# A minibinder against Universal stress protein A homolog

The only tryptophan of Universal stress protein A homolog, our target, sits in a helix at the binding site. The site also includes a largely hydrophobic β-strand and a helix bearing basic side chains.

Target sequence: MYKHILVAVDLSEESPILLKKAVGIAKRHDAKLSIIHVDVNFSDLYTGLIDVNMSSMQDRISTETQKALLDLAESVDYPISEKLSGSGDLGQVLSDAIEQYDVDLLVTGHHQDFWSKLMSSTRQVMNTIKIDMLVVPLRDE

Starting minibinder, 88 residues: RPPYVLRLIIALDDDYYFAASRRNNRLYVRFVFDFDAIEYLDDDDEDDDDGGVVYAEYFDENDPAYYALLNIDNLIDFGRRVLRRLRQ

All structures and binding effects here are computed predictions, not experimental findings.

At the start, the binder's first strand pairs with the target's strand through backbone hydrogen bonds from R7, I9 and A11 to target M133 and V135. In the binder's first helix, F35 nestles among target Y2, I25, L105 and L134, while I72 in its fourth helix meets the tryptophan, target W115.

Each design is made from the best so far, called the reference. Target residues are always labelled as such, and all others belong to the binder.

## The paired strand and its neighbouring helices

Relative to the reference, D36Q makes the predicted interaction neither stronger nor weaker. D36, in the first helix, forms a salt bridge with target R28 and a hydrogen bond to target H29, whereas glutamine only grazes the arginine. These polar contacts seem to add little, and the reference stands.

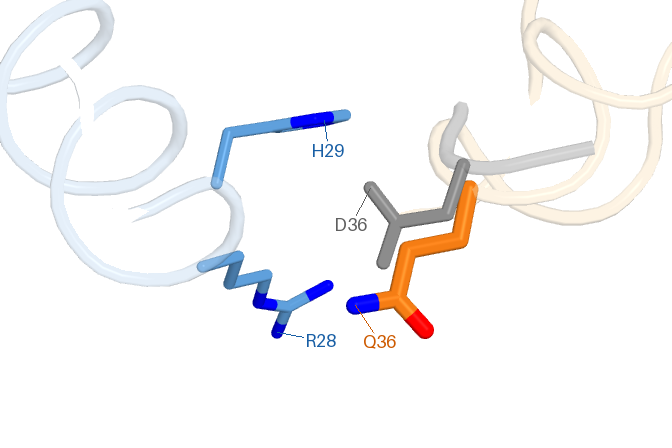
D36Q beside target R28 and H29, with the old side chain gray, the new one orange and target residues blue. The close-ups each come from a single predicted structure, whose polar contacts are dashed; the text follows the consensus of the predictions, so the two can differ.

Versus the reference, I9F is predicted to bind worse. Phenylalanine keeps the strand pairing and the contact with target L134 and also reaches target D132, but L6 loses target I131. The ring may be too bulky here, so I9 stays.

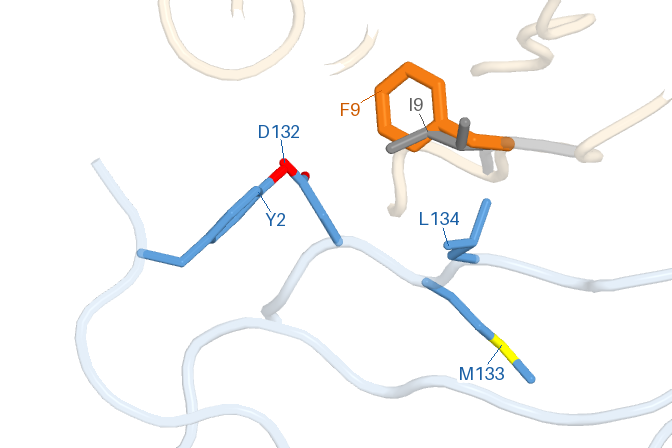
I9F with target Y2, D132, M133 and L134.

Note that A11L with I72P improves predicted affinity. L11 keeps alanine's backbone bond to target V135 and its contact with target V136, and extends to target K21. That lysine gains a salt bridge from D14 and loses its hydrogen bond from Y17. P72 gives up a backbone bond to target T122 but rests against target W115 and V135. Better nonpolar contact at either position could explain the gain, and both mutations enter the new reference.

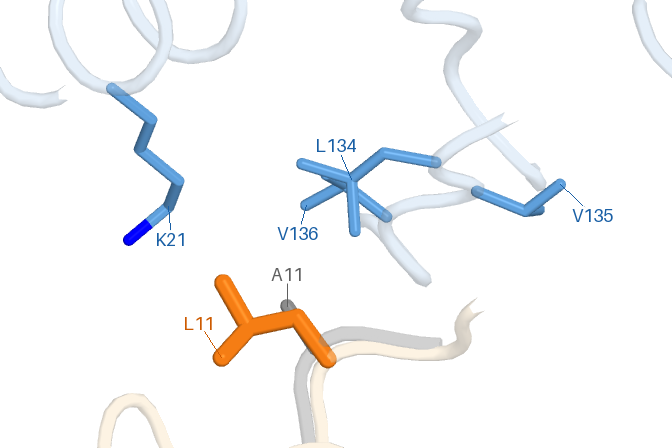
A11L with target K21, L134, V135 and V136.

According to the prediction, the I10L and D14E design binds far worse than the reference. In the first strand, I10 touches target V135 and P137, but leucine misses the proline. In the following loop, E14 loses the salt bridge to target K21. Both mutations conserve chemical character, so shape and reach probably matter, though their effects cannot be separated.

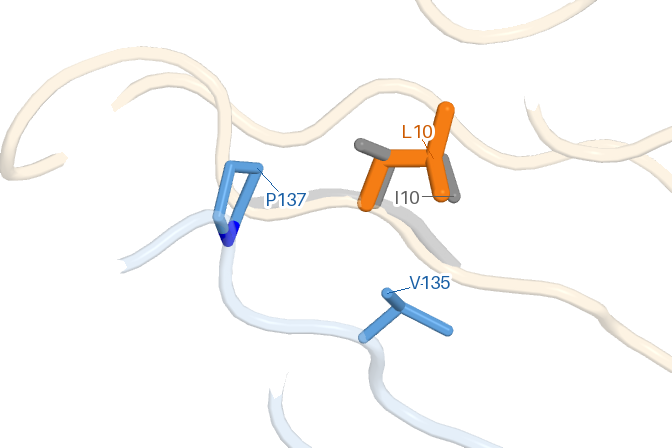
I10L with target V135 and P137.

Relative to the reference, D36E with P72Q makes the modelled interaction weaker. E36 loses aspartate's polar contacts, much as the harmless Q36 does, which casts suspicion on position 72 without isolating it. Q72 gains hydrogen bonds to target S116 and the backbone of target H110, yet D73 and I76 lose that histidine and I10 loses target V135. New hydrogen bonds may not repay the contacts they displace.

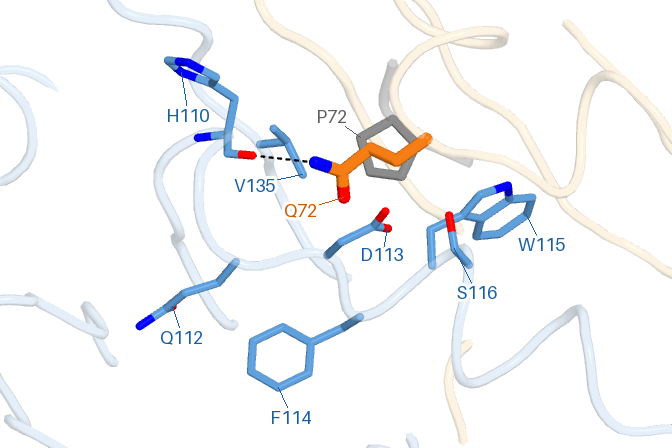
P72Q with target H110, D113, W115, S116 and V135, the old binder laid onto the new pose.

Versus the reference, L6R with P72I is expected to bind about equally well. In the loop before the first strand, R6 adds a backbone bond to target I131 and a salt bridge to target D132. I72 meets target H110 and M126 in place of target W115 and V135. The effects may be small or may cancel, and neither mutation is kept.

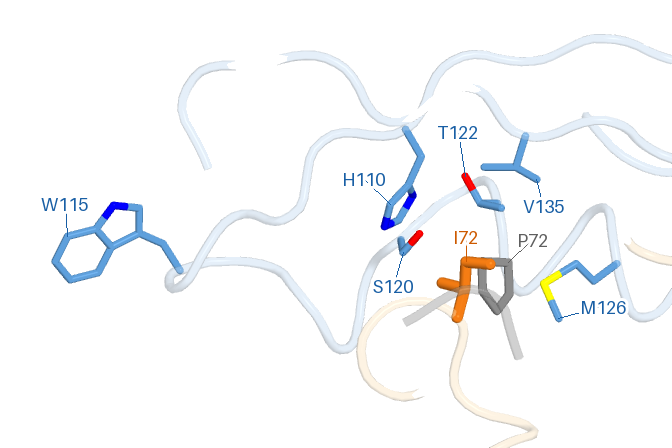
P72I with target H110, W115, M126 and V135.

## Around the first strand and first helix

Note that F33P weakens predicted affinity. Neither residue at this loop position holds a lasting contact with the target, although D14 loses its salt bridge to target K21. Proline restricts the backbone and may disturb the approach to the first helix, but the local contacts offer no explanation.

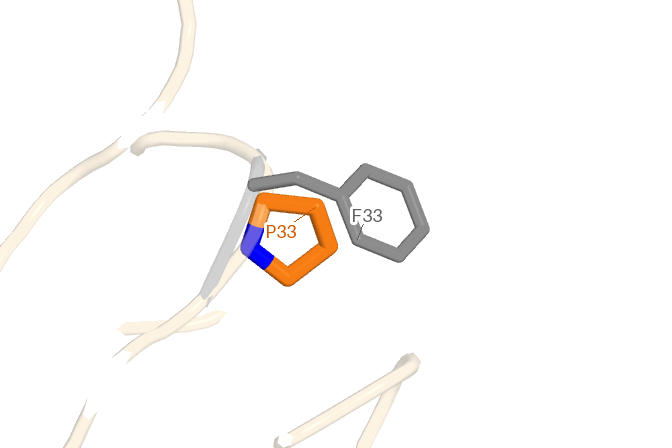
F33P, with no target residue close enough to be drawn.

According to the prediction, the R7Q and L11S design binds worse than the reference. Both positions keep their strand pairing, but Q7 trades a salt bridge with target D132 for a hydrogen bond. The small, polar S11 no longer reaches target K21, which also loses D14. Either the missing charge or the missing nonpolar bulk could be responsible.

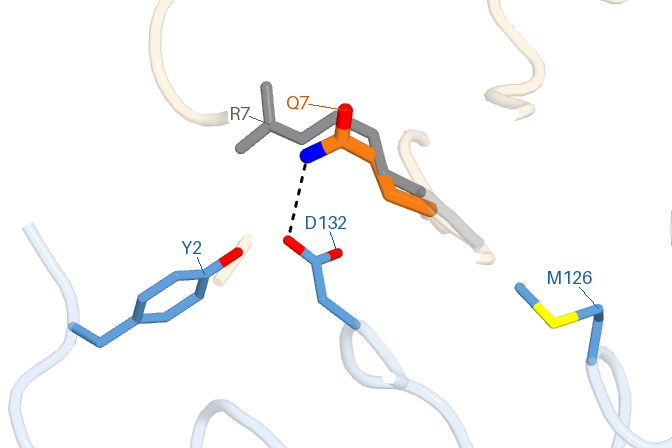
R7Q with target Y2, M126 and D132.

Relative to the reference, I10K makes the predicted interaction far weaker. Isoleucine lies against target V135 and P137, while the lysine design cannot be placed reliably on the target, so its contacts are unknown. A charged side chain plausibly suits this nonpolar patch poorly.

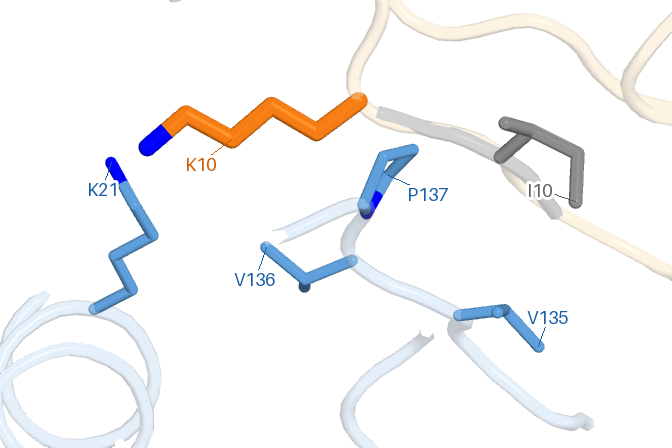
I10K laid onto the earlier design's pose, with target K21, V135, V136 and P137.

Versus the reference, L8A with I38Y is computed to bind far worse. Shortening L8 removes most of its contact with target M133, while position 38, in the first helix, only brushes target Y2 and D132 before and after. R7, D14 and P72 also lose contacts. A cavity beside the methionine is one plausible cause, and a poorly accommodated tyrosine is another.

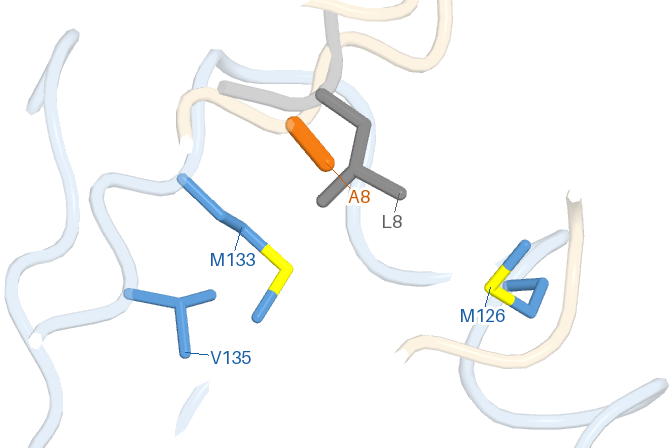
L8A with target M126, M133 and V135.

Note that I38V lowers predicted affinity. The shorter valine still skims target Y2 but no longer target D132, and R7 loses its backbone hydrogen bond to that aspartate. A residue with little direct contact may thus help to position its neighbours.

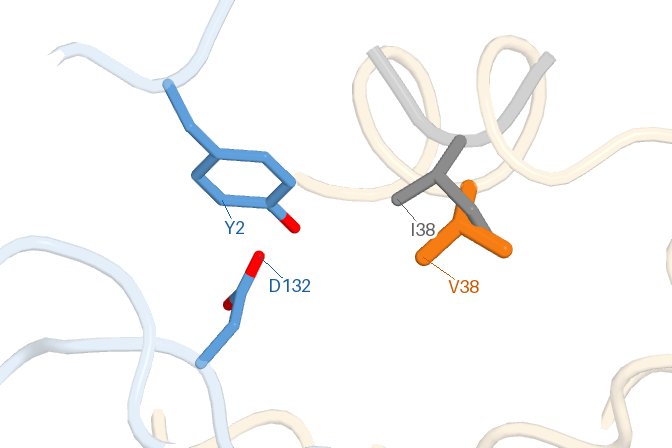
I38V with target Y2 and D132.

## The N-terminal loop and the binder's strands

According to the prediction, the V5R design binds worse than the reference. This loop position has only glancing contact with target D132, and arginine forms no salt bridge there, while also approaching target K130. Nearby like charges may be unfavorable, as may the accompanying loss of contact between P72 and target V135.

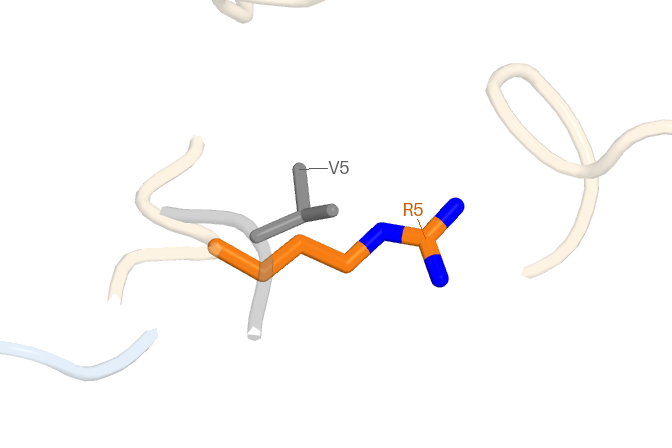
V5R, with no target residue close enough to be drawn.

Relative to the reference, L6P with N25G leaves the modelled interaction about as strong. P6 keeps target I131 and adds target M126 and K130, while loop position 25 has no stable contact in either form. P72 exchanges target V135 for target V125. The wider contact brings no evident benefit, and the reference is unchanged.

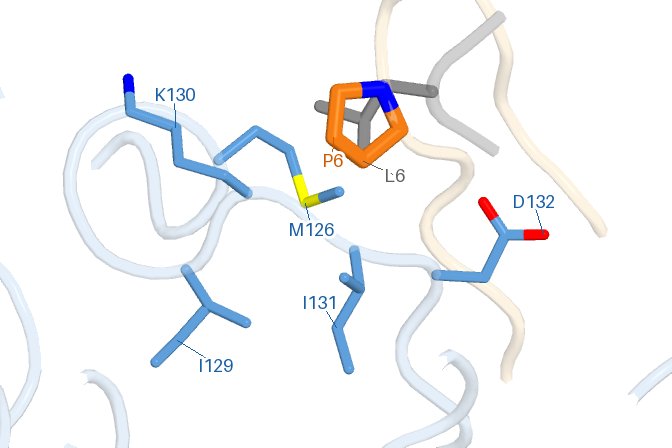
L6P with target M126, K130 and I131.

Versus the reference, V32L is predicted to bind better. Position 32, in the third strand, makes no sustained target contact as valine or leucine. Elsewhere, D15 replaces D14 in the salt bridge to target K21, I38 settles against target Y2, and I10 draws back from target V135 and P137. Leucine may act indirectly by adjusting the binder's own packing. This design becomes the reference.

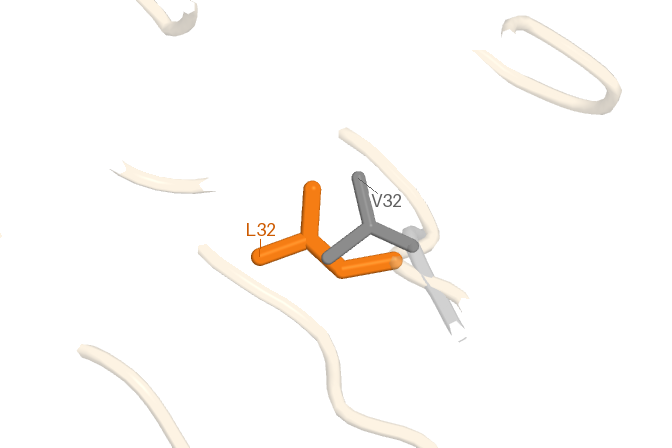
V32L, with no target residue close enough to be drawn.

Note that L6P alone leaves predicted affinity essentially as it is. Proline keeps target I131 and adds target K130, and Y4 gains a hydrogen bond to target D132. Meanwhile L8 loses target M133 and I9 loses target D132. Gains and losses may balance, and L6 is retained.

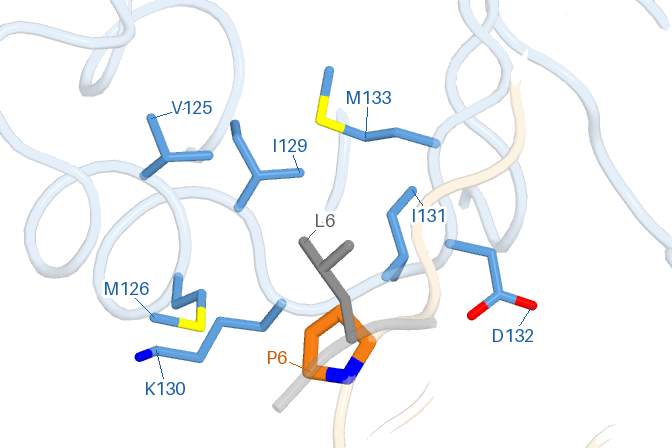
L6P with target K130, I131, D132 and M133.

According to the prediction, the L6P and E39N design binds much like the reference. P6 again meets target K130 and I131. In the first helix, E39 rests against target M1, which the shorter, neutral asparagine hardly reaches. That contact appears dispensable in this setting, and neither mutation is carried forward.

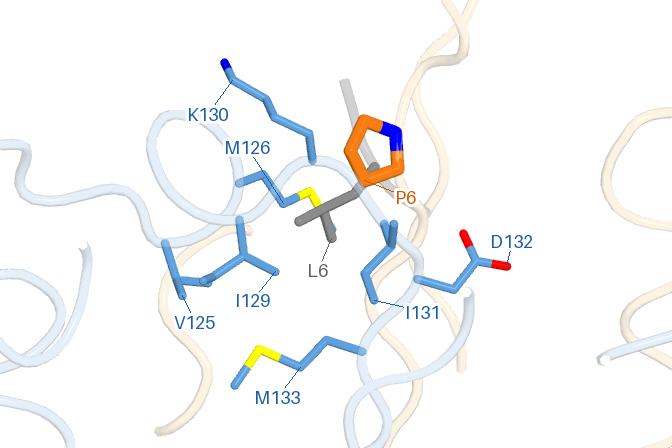
L6P with target M126, K130, I131 and D132.

Relative to the reference, L6M with I10L makes the predicted interaction far weaker. M6 leaves target I131 for target M126, I129 and M133. L10 leans on target V135, which I10 only grazes in this reference, while P72 loses that valine and the salt bridge to target K21 returns from D15 to D14. Both designs containing I10L fare badly, suggesting that isoleucine's strand-favoring β-branch matters, but I10L is never tested alone.

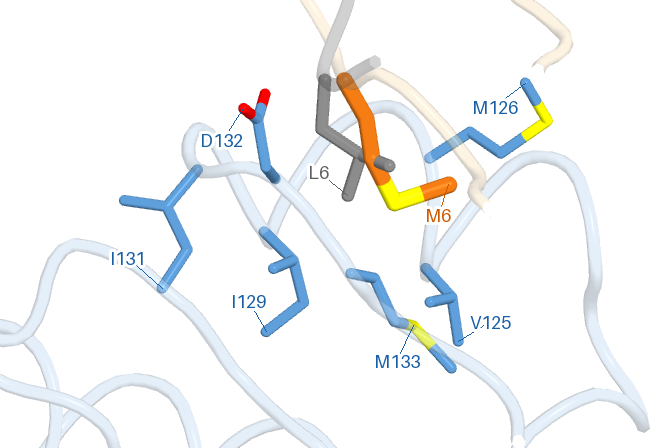
L6M with target M126, I129, I131 and M133.

## The whole interface

The best design carries A11L, V32L and I72P. Its interface is modelled with confidence, and it is predicted to bind far better than the start.

Final sequence: RPPYVLRLIILLDDDYYFAASRRNNRLYVRFLFDFDAIEYLDDDDEDDDDGGVVYAEYFDENDPAYYALLNPDNLIDFGRRVLRRLRQ

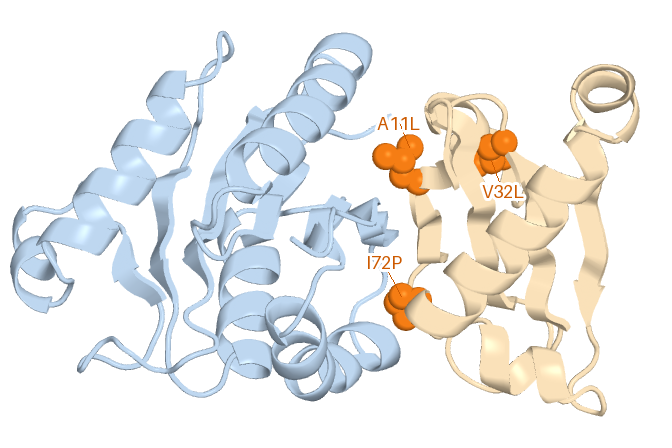
The final complex, with the target pale blue, the binder pale orange and side chains that differ from the start as orange spheres.

The predictions favor a binder strand that pairs with target M133 and V135 and carries well-fitted aliphatic side chains: isoleucine at 9 and 10 and, on the evidence of combined mutations, leucine at 8 and 11. Salt bridges flank this strand, from R7 to target D132 and from an aspartate at 14 or 15 to target K21.

Beyond the strand, the favored design places P72 against target W115 and V135, with leucine at 32 and isoleucine at 38 apparently in supporting roles. The aromatic F35 in its hydrophobic patch, and D73 and I76 at target H110, also form part of the interface, though none is tested by mutation. Positions 6, 25, 36 and 39 tolerate some substitutions without predicted gain.

The predictions argue most strongly against replacing I10, despite its light final contact. They also disfavor phenylalanine at 9, arginine at 5, proline at 33 and valine at 38 and, less certainly, small residues at 8 or 11 and glutamine at 72.